User: The target is an ester cyclase from Aequorivita: MVDLNISYLERKIIMSKERNIQAQETFGDAVNSGNLENIRGVVSENVKDHDPAEIQGKGAQGFIDFFSMMRKAFPDFKVDVKHMVTDEENVSFAYTASGTHKGNFMGISPTGKSFQVRGMQISRFEDGKLIERWGSTDELGILKQLGFDPTS

The starting design is a 90-residue minibinder: MEENLSSYVQLIIKRLEESGIDASVLSANHLSLFERYAGFKKIKPEDKPEAYRLLDELSKRFPDNEFVQKLVASHRRMVENNSLPKLGMV

Structure prediction before any mutation:
């Protein structure tokens, strides 16, 4: 490929972005399909999660266990990316998370109700592996939509 | 015993055992505390002193266990701030 108008730095940034987007998509596809072991290939051994679930363990296994629990409670659990912004290291995205409450969720018996909420995340990558994340999901919205309002 | 527990508490037990701690270290009162959070119920103001005592008991007993220290720290913050477990998500 010959591209006399793209600098080496610009080409390196484009390739880094594409690798990181693919890694984030691999993570999301693992969650949506339930093939959760695929998370291991895109998470650094020393990943730092700034906004973990309370029961989340270390590293890739921590994500795998958490989403396994989520998918037992919500077999149709789905994360649908709605908008994505990237730079050399980061993949930032807005998403919708949804599911139908068919199994025990934490300590809440199945209600048969569904939820759909907004979430936001910044994922920082190094060499196609997640090394750091921040995230916020409308967790109160989930509980309210399932018929449980912890504020009342 | 484990089958009668919330998925939240079952995962806590799994992590304790993976860290080398037998789940029997959790008294009935420890389990009741964690099950309340599993149900997304805040600790009542009058129950805060006992919640702190239960958490501190674990922290002091296992001062070098990384999981216990994180578990205690997170639940102490929830007690202090009248907050509930984070779900994290994606």

Where do they meet?

Expert: Every structure and outcome here is computed, and none comes from a binding measurement. The binder's first helix lies against target I55, D65, M69 and M106, while binder F40 covers a hydrophobic patch around target F105 and I108. The binder's C-terminal tail makes backbone hydrogen bonds to target E54 and E139, then reaches a largely nonpolar pocket. This design is our first parent sequence, and any variant that improves on the parent replaces it.

User: Up, down or flat: how does I12W+K86S affect binding?

Expert: Down, in the prediction. W12 touches target I55 just as isoleucine does. In the tail, S86 keeps the backbone bonds to target E54 and adds a hydrogen bond to E139. However, binder Y8 loses target E54, and binder V90 loses target V79 and Y95, which may outweigh the gain.

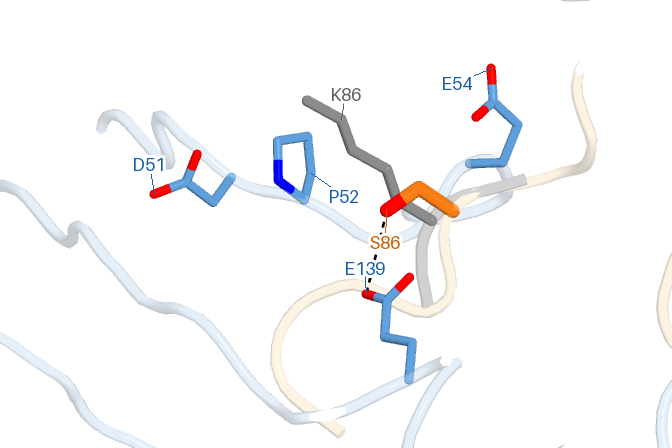
K86S, with the old side chain in gray, the new one in orange, and target D51, P52, E54 and E139 in blue. In every panel, a dashed line is a polar contact in that particular model; only those that persist from model to model count as bonds in the text.

User: What's A38S+K86S likely to do to binding?

Expert: It is expected to diminish it greatly. In the parent, A38 in the second helix and K86 bond backbone to backbone with target G107 and E54, respectively. The variant cannot be placed reliably on the target, so there are no new contacts to explain the drop.

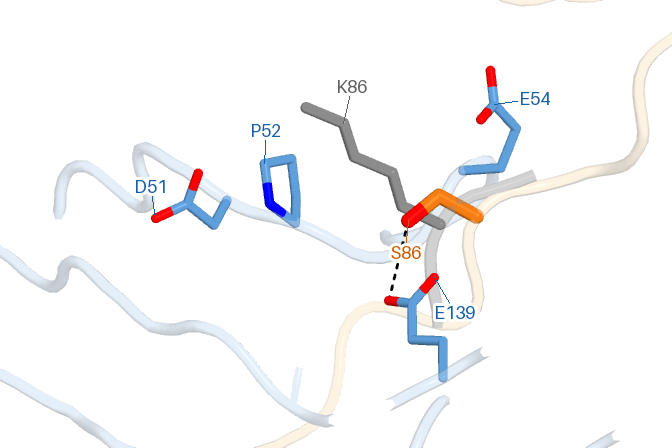
K86S beside target D51, P52, E54 and E139.

User: Quick question: does P49A+P85L make the binder bind better?

Expert: No, it is predicted to bind worse. Position 49, in the third helix, has no stable target contact either way. L85 meets target E54 and M106 as proline does, so the contacts explain little. Removing prolines may cost useful rigidity.

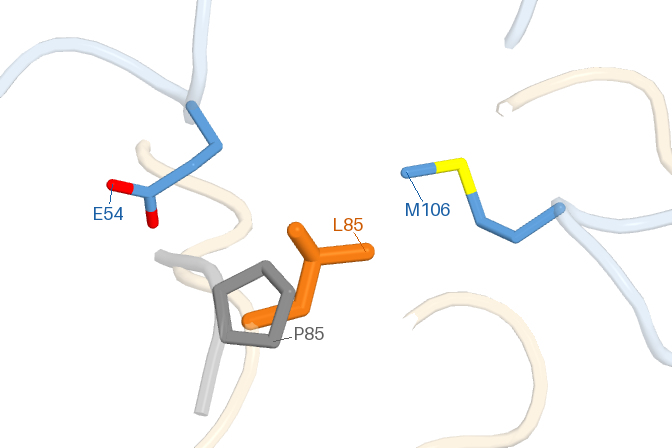
P85L with target E54 and M106.

User: Could K86R+V90I boost affinity for the target?

Expert: Yes, it is predicted to boost binding, and this variant becomes the parent sequence. R86 preserves the backbone bonds to target E54. At the tail's tip, I90 retains target V79 and Y95, trades F93 for F27 and F67, and adds a backbone hydrogen bond to Q121. The larger side chain may fill the pocket better, though either swap could contribute.

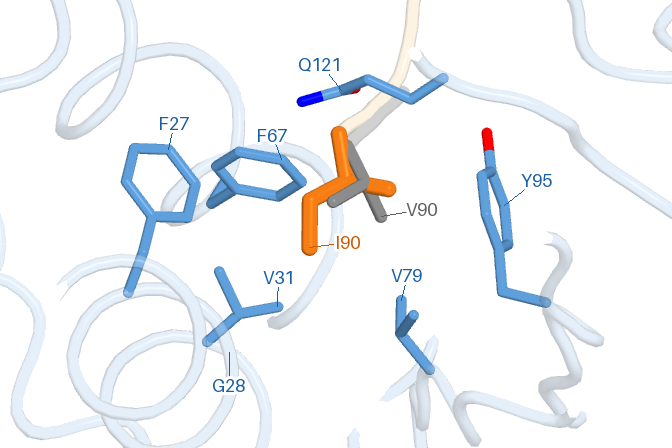
V90I among target F27, F67, V79, Y95 and Q121.

User: Does F40W+R86K compromise recognition of the target?

Expert: Yes, predicted recognition suffers. In its loop, W40 keeps target M106, I108 and L143 but loses F105 and F148, suggesting that the bigger ring fits this patch less well. K86 holds the same backbone bonds as arginine, while binder I90 loses its bond to target Q121.

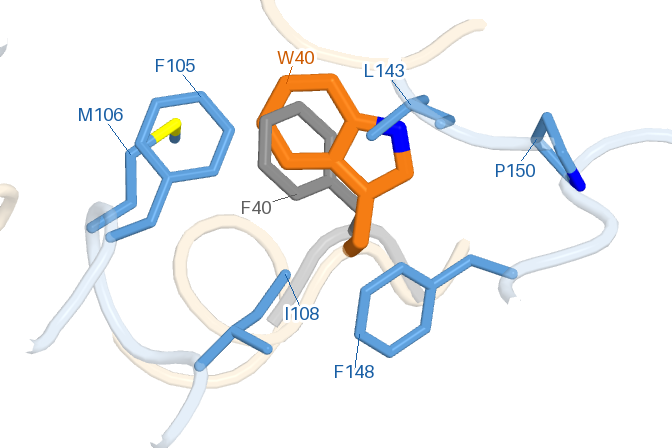
F40W near target F105, M106, I108, L143 and F148.

User: Is binding up, down or flat with Y8I+F40W?

Expert: Sharply down, as modelled. The parent's Y8, in the first helix, rests against target E54, I55 and M106, and F40 also touches M106. No dependable bound arrangement emerges for the variant, perhaps because both aromatic supports change together.

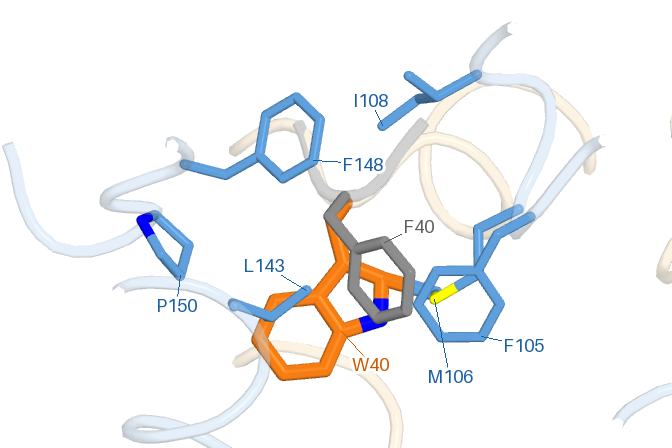
F40W with target F105, M106, I108 and L143.

User: What is S7L+I90E likely to do?

Expert: It is expected to weaken binding severely, and the variant's position on the target is uncertain. In the first helix, S7 hydrogen-bonds to the backbone of target M106 through a hydroxyl that leucine lacks. I90 sits among target F27, F67, V79 and Y95, where burying a charged glutamate would probably be costly.

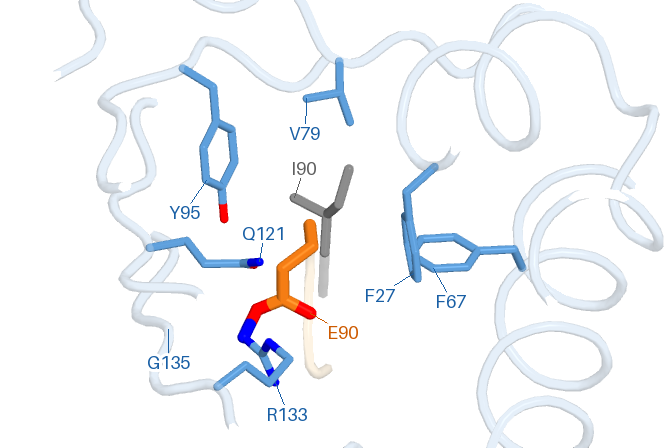
I90E amid target F27, F67, V79 and Y95.

User: Does E18D+M89P make it bind better?

Expert: Yes, predicted binding goes up, and both swaps join the parent sequence. Position 18, in the first helix, has no persistent contact before or after. M89 touches target F66, M70, F77 and T137, whereas P89 meets A53, Q56, F63, F66 and F67. Binder I90 shifts from target F27, V79 and Y95 to F66, M70 and F77. Proline may shape the tail so that isoleucine takes over much of methionine's place.

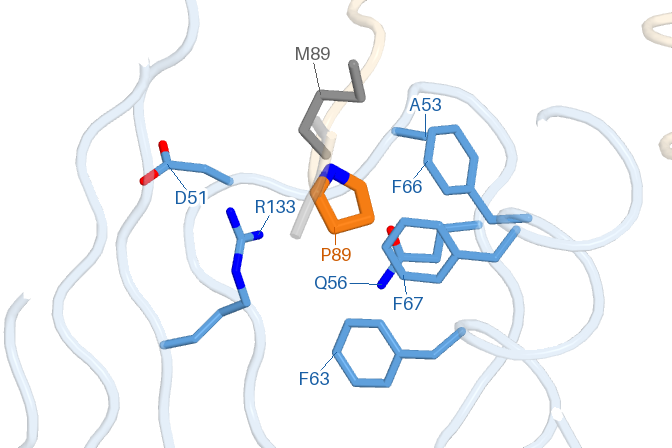
M89P beside target A53, Q56, F63, F66 and F67.

User: Could I12T+F40Y strengthen binding?

Expert: No, it is predicted to reduce binding. The smaller, more polar T12 only grazes target I55, where isoleucine makes solid contact. Y40 keeps target M106, I108 and L143 but loses F105. Both swaps bring hydroxyls to nonpolar surfaces, a plausible reason for the decline.

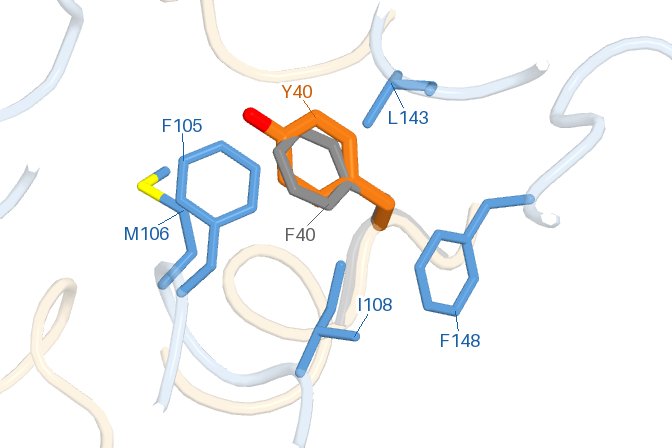
F40Y near target F105, M106, I108 and L143.

User: Does R15S+E17N compromise recognition?

Expert: No, predicted recognition improves, making this the parent sequence. Both swaps are in the first helix, where position 17 has no lasting target contact. S15 gives up arginine's salt bridge to target D65 and only brushes I55, Q56 and G57. Binder L11 gains target F66, while the tail loses some contact with target A53 and E54. A smaller residue may let the helix settle differently, but the contacts don't clearly explain the gain.

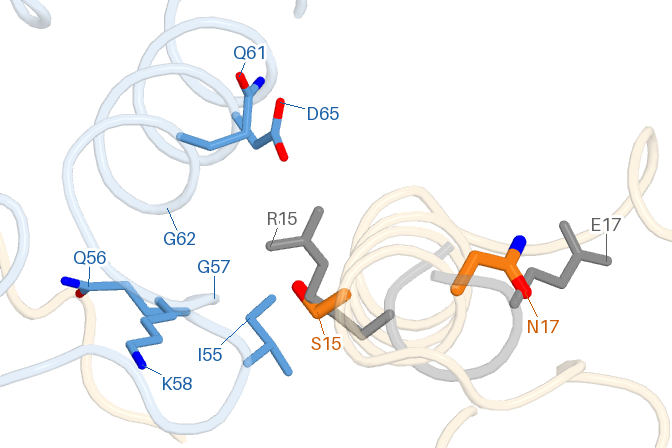
R15S+E17N with target I55, Q56, G57 and D65.

User: Up, down or flat for S7I+L87H?

Expert: Down by a large margin, in the prediction. I7 keeps the backbone pairing with target M106 and reaches N104, but loses serine's side-chain hydrogen bond. In the tail, H87 trades target M106 for I142 and L143, putting a polar ring among hydrophobic residues. Either change could hurt, and binder L11 also loses target F66.

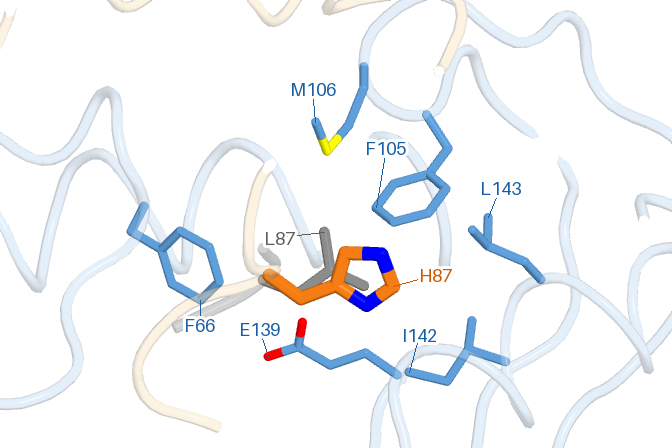
L87H among target F105, M106, E139, I142 and L143.

User: What's the likely effect of Y8F+A38V?

Expert: Much weaker binding is expected. F8 touches target I55 and M106 as tyrosine does. V38 presses against target M106 and G107 but loses alanine's backbone bond to G107, and binder S7 loses its hydrogen bonds to target M106. The branched valine may crowd this target loop, though the missing tyrosine hydroxyl could also matter.

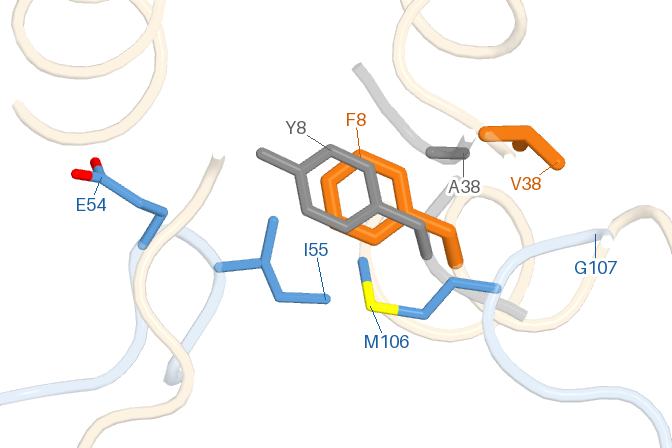
Y8F+A38V beside target E54, I55, M106 and G107.

User: Does Y8I+F40M improve binding?

Expert: No, computed binding is far worse, with no trustworthy model of the complex. In the parent, Y8 spans target I55 and M106, and F40 covers target F105, M106, I108 and L143. Both replacements are hydrophobic, which suggests that ring shape matters at one or both positions.

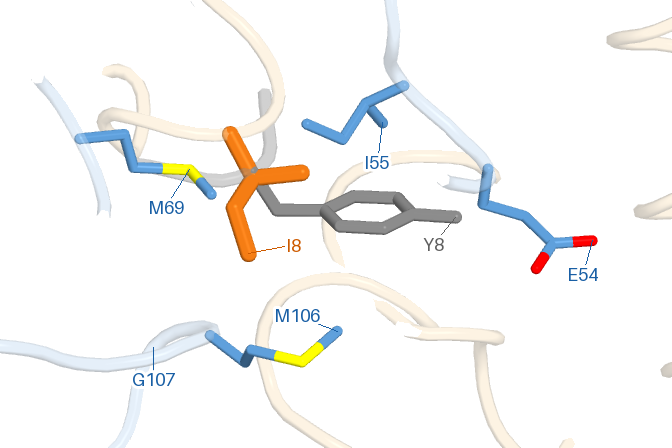
Y8I near target E54, I55, M69 and M106.

User: Could S6L+L87F raise affinity?

Expert: No, it is expected to lower affinity a great deal. Position 6, just before the first helix, only skims the target with either residue. F87, like histidine earlier, leaves target M106 for I142 and L143 while keeping its backbone bond to E139. Phenylalanine is nonpolar, so the trouble may be fitting a ring here, although neither variant isolates that swap.

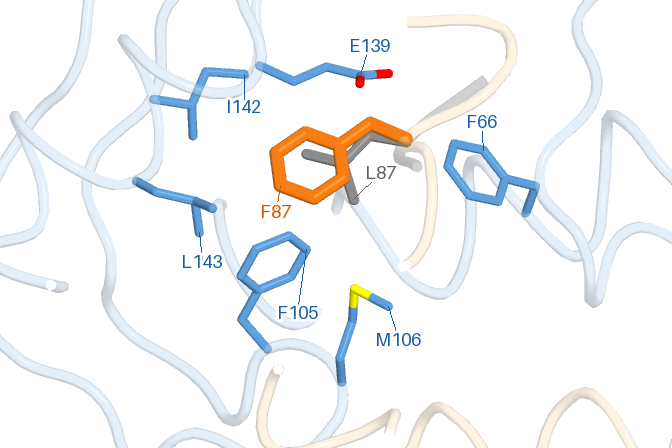
L87F with target F105, M106, E139, I142 and L143.

User: Does F40G+K70L impair recognition?

Expert: Yes, predicted recognition is badly impaired, and the binder has no reliable placement. Glycine removes the ring covering target F105, M106, I108 and L143 and may loosen the binder's loop. K70, in the fourth helix, has no consistent target contact, so F40G is the likelier cause, though that is an inference.

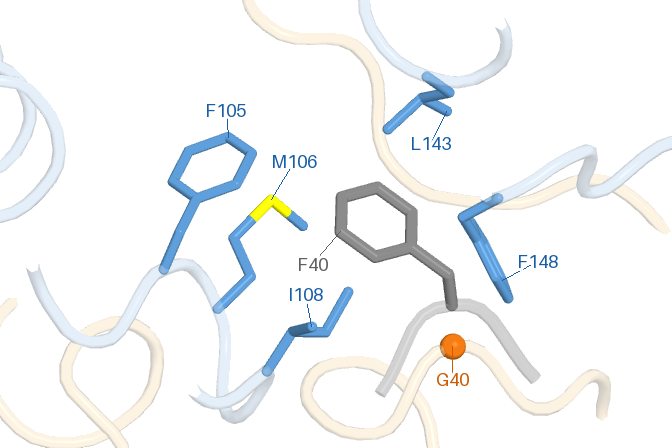
F40G beside target F105, M106, I108 and L143.

User: Does S7M+R86K send binding up, down or leave it flat?

Expert: Down, as computed. M7 reaches target K72 and N104 but cannot make serine's side-chain bond to the M106 backbone, a limitation shared by leucine and isoleucine. K86 keeps a backbone bond to target E54 but lacks arginine's packing there. The wider reach at position 7 apparently fails to repay these losses.

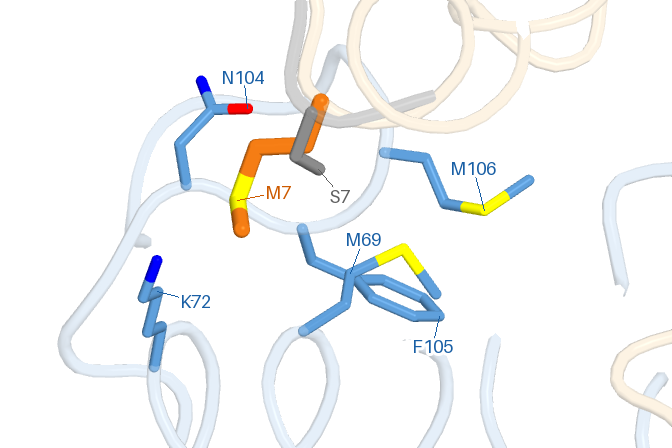
S7M near target M69, K72, N104 and M106.

User: What's L11Y+F40M likely to do to binding?

Expert: Diminish it, as modelled. In the first helix, L11 nestles among target I55, D65, F66 and M69. Y11 keeps target I55 but leaves the others, hydrogen-bonding to the backbone of Q56 and G57 instead. M40 loses target F105, as tryptophan and tyrosine do. The new polar bonds seem not to replace the lost hydrophobic contact.

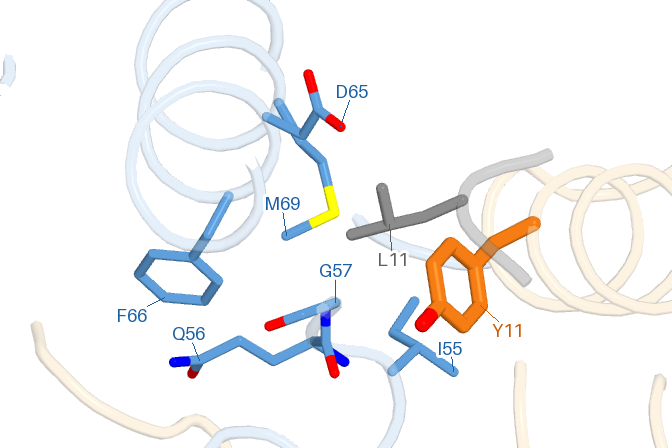
L11Y among target I55, Q56, G57, D65, F66 and M69.

User: Which design is best overall?

Expert: The one carrying R15S+E17N+E18D+K86R+M89P+V90I, which has a confidently modelled interface and is predicted to bind far better than the start.

Its sequence is: MEENLSSYVQLIIKSLNDSGIDASVLSANHLSLFERYAGFKKIKPEDKPEAYRLLDELSKRFPDNEFVQKLVASHRRMVENNSLPRLGPI

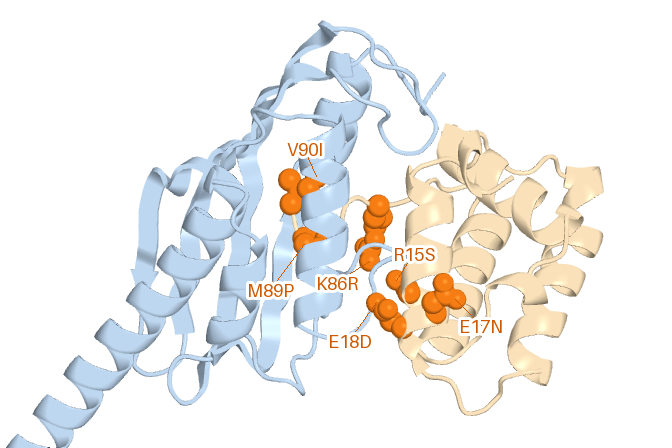
The final complex, with the target in pale blue, the binder in pale orange, and side chains that differ from the start as orange spheres.

User: What does this target want from a binder?

Expert: The predictions favor closely fitted hydrophobic side chains supported by backbone hydrogen bonds, though paired swaps make each position's preference an inference. Around target F105 to I108, they favor serine at binder position 7 for its hydroxyl, a small alanine at 38, and phenylalanine at 40. Binder Y8, L11 and I12 cover target I55, and binder K14 forms a salt bridge with target D65, while position 15 can be small and uncharged.

In the binder's tail, they favor arginine at 86 against target E54, leucine at 87 against target F105 and M106, and backbone bonds from 87 and 88 to target E139. Proline at 89 and isoleucine at 90 then occupy the aromatic-rich pocket.

They argue against larger nonpolar residues at binder position 7, branching at 38, rings at 11 or 87, a negative side chain at 90, and replacing Y8 or F40. Across these variants, new contacts often fail to make up for lost ones around target F105 and M106.